# Designing a minibinder for a Cohaesibacter NUDIX protein

The target is a NUDIX domain-containing protein from Cohaesibacter.

Target sequence: MHSVNRLRKMNVLNMLSKAKISLHLPKWLISLFVLFQSGFRGVSLGVRVVILDAEGAVYLVRHSYMKGWYLPGGGVERGETALEAAKREVAEEAGIQMTGIPELHGVFLYDGYAVPDHICCFIVRDGQWIPMDGANSNGASGDGEIVEGAFFAPEALPDGATAATRARIKEIIEDGPVDDQWLRRA

Starting binder: MSEEELREKVAFEVTLLMVLIFKPGLLIRKERKEKIKELAKLMKKHKEIVETSPYIALFQEYMKIFLEQNGREKFYRRTMKKLKKELEK

Predicted complex (target, then binder):
């Protein structure tokens, strides 16, 4: 609560205005602030990947910089397809190489607090992936940002698994209706 | 040129490269990798200026907070890690 409120109180426009009032900033610096934030409010695309093993367990990761267990994933970058991003993120976060063509489970709106996102959720089934050389539960997640990764039975997900993660797993396991929102709000 | 003129020129060039590298969606991965190498080279050449510039420090703090507030913390962290790796070479 306090950290979120503190971040919300930090207004980018207010920072620029405050810095301009408190210091005589060069015009080039002001221009670069404006350039950096310009056009930032567009629609963004991300990927999340449900990786299943032979027992139907789902791979989840835990990051050093946020609480909870999440499906591997991240943003789609300029110049790559959603599939390329899924392959990259799975390799980077899970230490897993996709060898088959994943199934597209759905495309979801995630009304994240700062920026609305659309998420492509893929399913990678047993037989469509192999572990990368040298990978482990902390393995080729790389970069030191992944604290832990593991497979969890759908009926025994860790306490920190998010509601969105649980919803996607339920849809897949039960072969039920696929939602269009990543996280339903009341 | 004067020391102050050099300091401002370096601050501008470093800050511009940070904009190019850290503005999501501006560069493709290959272009970003090349610009990170360019930025690291410039920062190593002018280490004292970079470490003491109030303009660079202000922009770095703004950039971090802005990206965090806009759902880009993972992008920021990964990009900074690549820059730090280049600085260590």
């Amino acid at each position: 609560m306090h950290s979120v409120n503190r971040l919300r109180k930090m207004n980018v426009l207010n920072m620029l205005s405050k810095a301009k009032i408190s210091l005589h900033l060069p015009k080039w610096l002001i221009s670069l602030f404006v350039l950096f934030q310009s056009g930032f409010r567009g629609v963004s695309l991300g990927v999340r990947v449900v990786i299943l093993d032979a027992e139907g367990a789902v791979y989840l990761v835990r990051h050093s910089y946020m609480k909870g267990w999440y499906l591997p994933g991240g943003g789609v970058e300029r110049g790559e397809t959603a599939l390329e991003a899924a392959k990259r993120e799975v390799a980077e976060e899970a230490g897993i190489q996709m060898t088959g063509i994943p199934e597209l489970h759905g495309v979801f709106l995630y009304d994240g607090y700062a920026v609305p996102d659309h998420i492509c959720c893929f399913i990678v089934r047993d037989g469509q992936w192999i572990p990368m050389d040298g990978a482990n539960s902390n393995g080729a997640s790389g970069d030191g940002e992944i604290v832990e990764g593991a497979f969890f039975a759908p009926e025994a997900l860790p306490d920190g698994a998010t509601a969105a993660t649980r919803a996607r797993i339920k849809e897949i396991i039960e072969d039920g209706p696929v939602d269009d929102q990543w996280l339903r709000r009341a | 040129m004067s020391e102050e003129e050099l300091r401002e020129k370096v601050a501008f060039e470093v800050t511009l490269l940070m904009v190019l590298i850290f503005k999501p969606g501006l560069l493709i991965r290959k272009e970003r990798k090349e610009k990170i190498k360019e930025l690291a080279k410039l920062m190593k050449k002018h280490k004292e200026i970079v470490e003491t510039s109030p303009y660079i420090a202000l922009f770095q703090e703004y950039m971090k907070i802005f990206l965090e507030q806009n759902g880009r913390e993972k992008f920021y962290r990964r990009t900074m890690k690549k820059l730090k790796k280049e600085l260590e070479k």

None of these binders has been made or assayed; all structures and binding outcomes are computed predictions.

## Helix 1, its adjoining loop and helix 4

Q: What does F22V/L26D, at the end of binder helix 1 and in the following loop, do?

A: Predicted affinity is about the same, so the starting design remains the incumbent, the best so far. The smaller valine still reaches target F36, and position 26 only grazes target R78 with either side chain. A few contacts disappear elsewhere, but the ring at 22 appears dispensable.

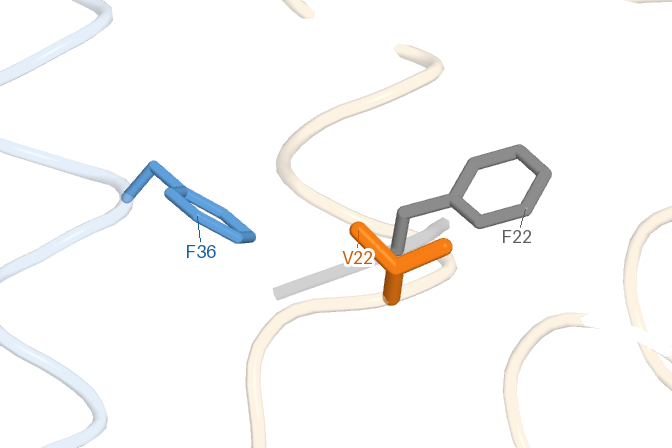
F22V beside target F36, with the old side chain gray, the new one orange and the target blue. Dashes in these pictures mark polar contacts in a single prediction; only those that persist from model to model count as bonds in the text.

Q: How does K23R/F66I, in the loop and helix 4, fare?

A: The modelled interface improves, and this variant becomes the incumbent. Lysine hydrogen-bonds to the backbone of target L35, F36 and S38; arginine keeps only the L35 bond but lies against G39 as well as F36. Isoleucine retains target F36 and F40 while losing Q37. Elsewhere, binder L26, Y62 and Q69 gain hydrogen bonds to target R78, F33 and A114, respectively. The binder may sit better overall, though neither mutation can be credited alone.

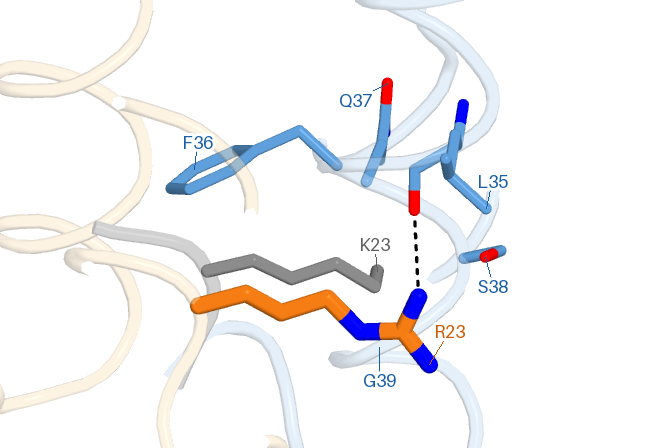
K23R with target L35, F36, Q37, S38 and G39.

Q: What follows from I28L/Y62M/I65F, again in the loop and helix 4?

A: The modelled interface holds level, and the incumbent stays. Leucine meets target R78 as isoleucine does. Methionine gives up tyrosine's hydrogen bonds to target F33 and Q37 and its contact with F36, while the larger F65 settles against target M10 and M15. Gains and losses may cancel.

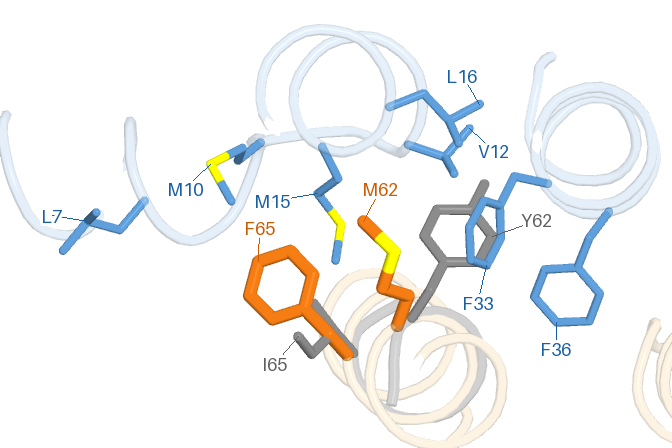
Y62M and I65F among target residues including M10, M15, F33 and F36.

Q: What happens with the neighbouring loop mutations R23H/P24W?

A: Predicted affinity decreases, so neither is kept. Histidine bonds to the backbone of target G39 instead of L35, and tryptophan rests on target F40, which proline already covers. Binder L26 loses its hydrogen bond to target R78, and binder K81 its salt bridge to target D143. Exchanging a rigid proline for a bulky ring could reshape the loop, but the histidine may also contribute.

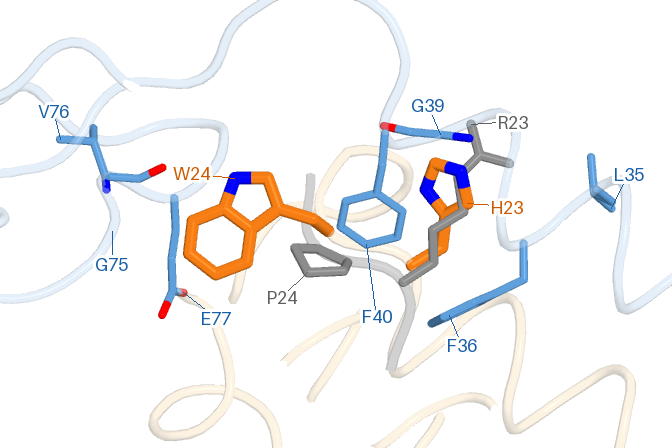
R23H and P24W near target L35, F36, G39 and F40.

Q: How does T15S/R23K/K81R, spanning helix 1, the loop and helix 5, compare?

A: There is little change in predicted affinity, and the incumbent stands. Serine lacks threonine's methyl group and only brushes target W28 and L32. Lysine bonds to the backbone of target F36 and S38 instead of L35. Binder R81 pairs with target E145 as well as D143, which may offset the looser fit along helix 1.

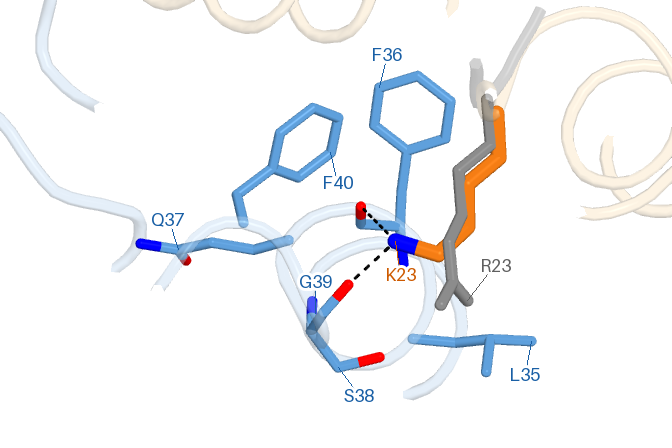
R23K alongside target residues L35 through F40.

Q: What is the effect of I28T/Q69I, in the loop and near the end of helix 4?

A: Predicted affinity increases, and both mutations are carried forward. The contacts do not explain why: position 28 still touches target R78, and position 69 keeps its hydrogen bond to target A114. That bond joins two backbones, so it can survive the switch from a polar to a hydrophobic side chain.

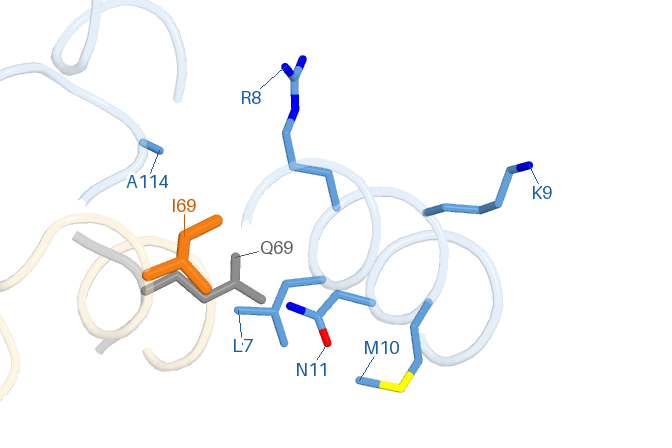
Q69I with target A114 and residues L7 through N11.

## Charged helices and the hydrophobic centre

Q: What does Y62R/R72E, in helices 4 and 5, do?

A: The modelled interface deteriorates, and the variant is dropped. Binder R62 still touches target F33 but loses F36 and both of tyrosine's hydrogen bonds. Position 72 makes only glancing contacts before and after its charge is reversed. A charge beside the target's phenylalanines is plausibly costly, although the two effects cannot be separated.

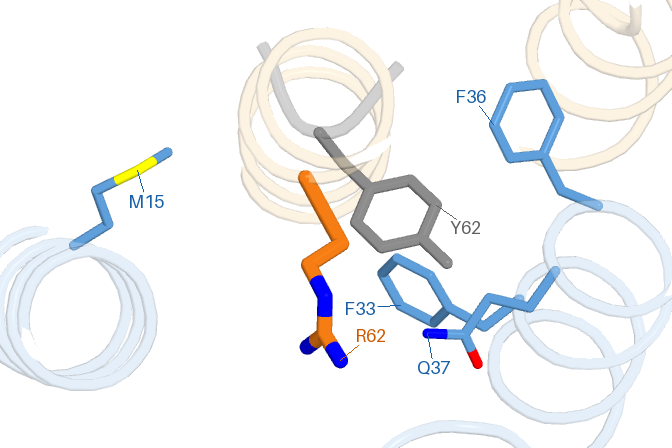
Y62R with target M15, F33, F36 and Q37.

Q: How does the binder respond to F22I/R29M, in helices 1 and 2?

A: Its predicted affinity decreases, leaving the incumbent in place. Isoleucine sits more closely against target F36. Methionine still touches target E77 but, being uncharged, cannot replace arginine's salt bridges to E77 and E92. These probably outweigh any repulsion between binder R29 and nearby target R88.

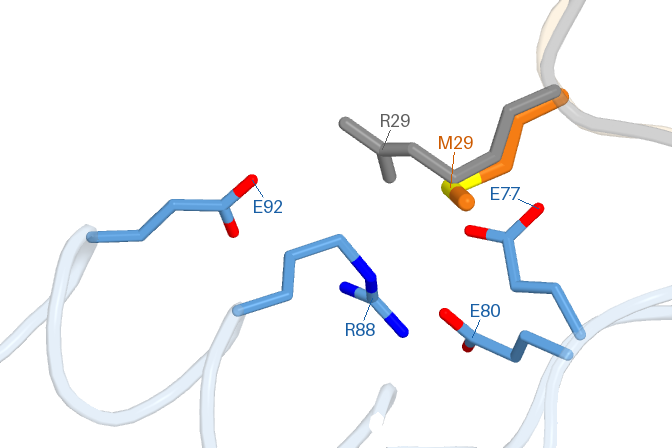
R29M with target E77, E80, R88 and E92.

Q: And V19F/R29G, in the same two helices?

A: Here too the modelled interface deteriorates, and the pair is discarded. Phenylalanine meets the same target residues as valine, L32, L35 and F36, while binder F12 and L16 lose touch with L32, perhaps through crowding. Glycine removes the salt bridges at 29 and generally favors helices less. Both variants lacking R29 fall behind, suggesting that its charge matters, though neither isolates it.

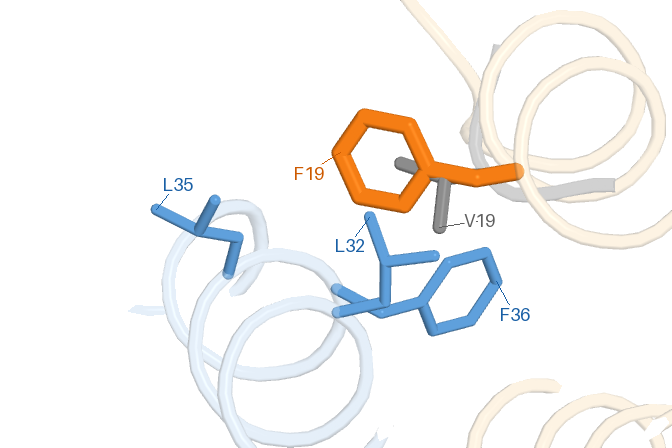
V19F beside target L32, L35 and F36.

Q: What comes of I65T/N70F/R78Y, across helices 4 and 5?

A: Predicted affinity decreases, so the incumbent remains. Position 65 has no consistent partner either way. Binder F70 reaches beyond target F40 to L7, A114 and V115. Tyrosine at 78, however, forfeits salt bridges to target E89, E92, E93 and E145 and merely skims E92. Added hydrophobic contact apparently cannot make up for removing a positive charge from this acidic cluster.

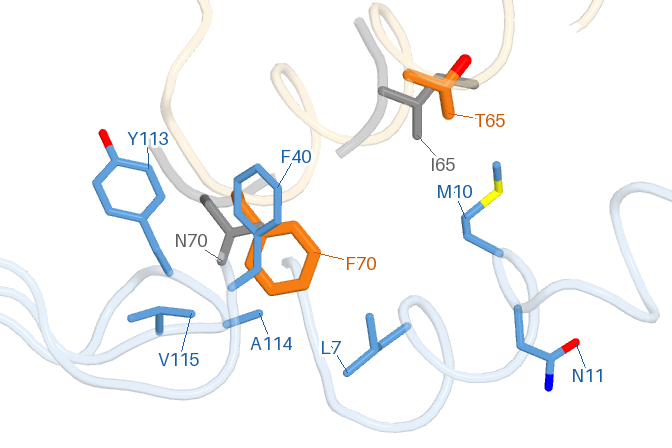
N70F and I65T among target residues including L7, F40, A114 and V115.

## Along helix 4 and its neighbours

Q: What does Y62F/M63V, in the middle of helix 4, change?

A: Predicted affinity is essentially unchanged, and the variant is not adopted. Phenylalanine keeps the ring against target F33 and F36, and valine, like methionine, touches F36. Removing tyrosine's hydroxyl ends the hydrogen bonds to target Q37 and the F33 backbone, so those bonds seem to offer little net benefit.

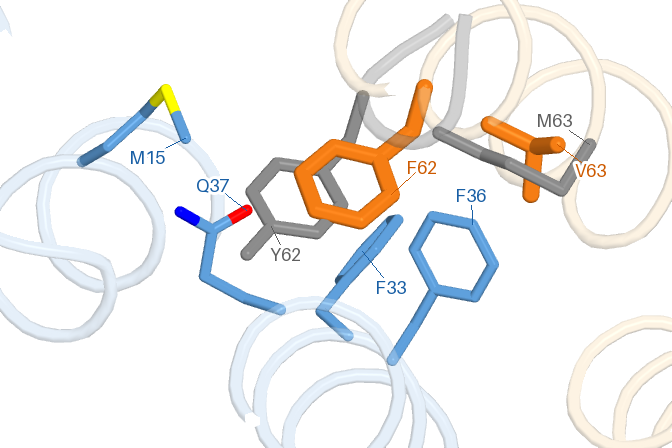
Y62F and M63V with target M15, F33, F36 and Q37.

Q: How does Y55D/Y62I/E73Y, in helices 4 and 5, perform?

A: The modelled interface improves, making this the new incumbent. Aspartate stays against target P26, W28 and L29, an unexpected setting for a charge. Isoleucine keeps only the nonpolar contact with target F33. Position 73 still meets target Y65, now with a ring that may suit an aromatic partner better. Binder I69 and N70 also gain contact with target A114 and V115, respectively. The benefit may lie in this region, but no mutation is isolated.

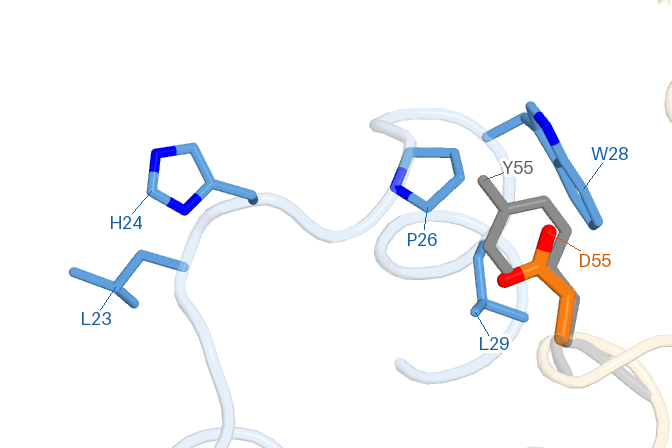
Y55D with target L23, H24, P26, W28 and L29.

Q: What results from R23K/R72Y, in the loop and helix 5?

A: A decrease in predicted affinity keeps the incumbent in place. In that design, binder R72 now forms a salt bridge with target D117 and a hydrogen bond to the L45 backbone. Tyrosine trades these for contact with target F40 and V115, while binder I69 and N70 lose their bonds to the target backbone. Lysine again bonds to target F36 and S38 instead of L35. Since R23K is tolerated alongside T15S/K81R, R72Y is the likelier cause.

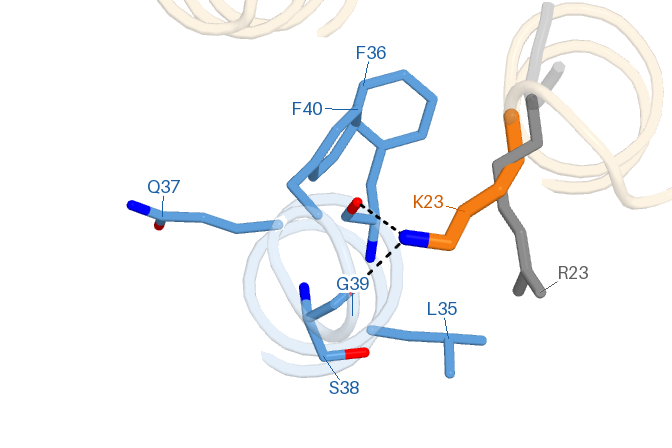
R23K with target L35, F36, Q37, S38, G39 and F40.

Q: What does F12R/L16G, on one face of helix 1, do?

A: The modelled interface deteriorates, and both mutations are set aside. Arginine keeps target W28 but loses L32, which glycine scarcely reaches. Binder T15 also leaves both residues, and binder E8 loses its hydrogen bond to W28. This hydrophobic patch appears to need substantial nonpolar side chains covering it.

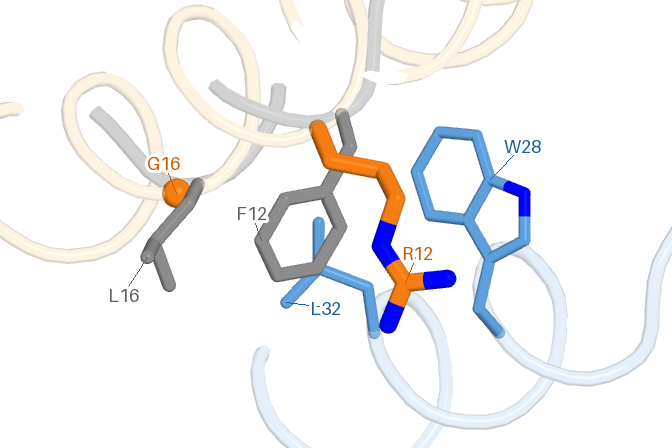
F12R and L16G opposite target W28 and L32.

Q: How does T15M/I69S, in helices 1 and 4, turn out?

A: Predicted affinity decreases sharply, and the incumbent is retained. The longer methionine keeps target W28 but shifts from L32 to L29. Binder A11 loses target W28, and binder L16 and V19 lose L32, suggesting that helix 1 is displaced. Serine preserves the backbone bond to target A114 but not isoleucine's close fit against R8 and A114. Either site, or both, could account for the drop.

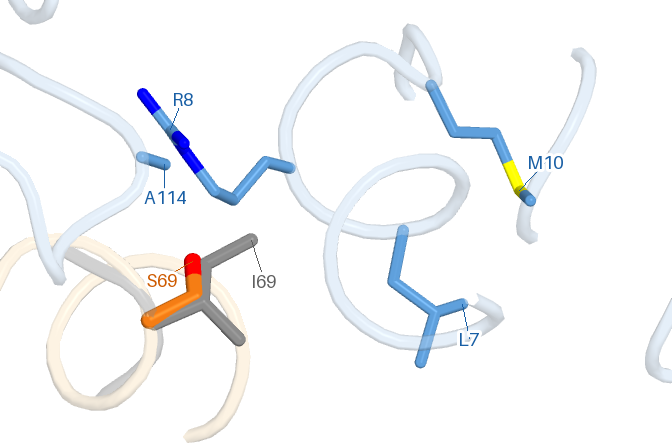
I69S with target L7, R8, M10 and A114.

## The whole interface

The best design carries K23R/I28T/Y55D/Y62I/F66I/Q69I/E73Y. Its modelled interface is greatly improved over the start and is predicted with confidence.

Final binder: MSEEELREKVAFEVTLLMVLIFRPGLLTRKERKEKIKELAKLMKKHKEIVETSPDIALFQEIMKIILEINGRYKFYRRTMKKLKKELEK

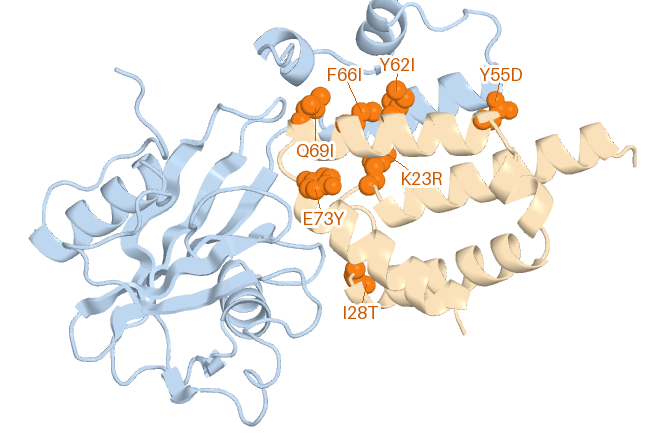
The final complex, with the target pale blue, the binder pale orange and side chains that differ from the start as orange spheres.

The predictions favor a hydrophobic centre. Binder F12, T15, L16 and V19 cover target W28 and L32, while binder L58, F59, I62, M63, I66 and L67 line the surface around target F33, F36 and F40. Position 62 accepts several nonpolar side chains and seems not to need a hydroxyl. Isoleucine at 69 and tyrosine at 73, like R23 and T28 in the loop, belong to favored combinations, though their individual worth is unresolved.

Beside that centre, the predictions favor positive charge facing the target's acids: binder R29 toward target E77 and E92, binder R72 toward target D117, and binder R78 toward target E89, E92, E93 and E145.

With the caution that every mutation is judged in combination, the predictions argue against replacing those three arginines, putting arginine at 62, stripping the nonpolar side chains from 12 and 16, shrinking 69 to serine, or adding bulk at 15, 19 or 24.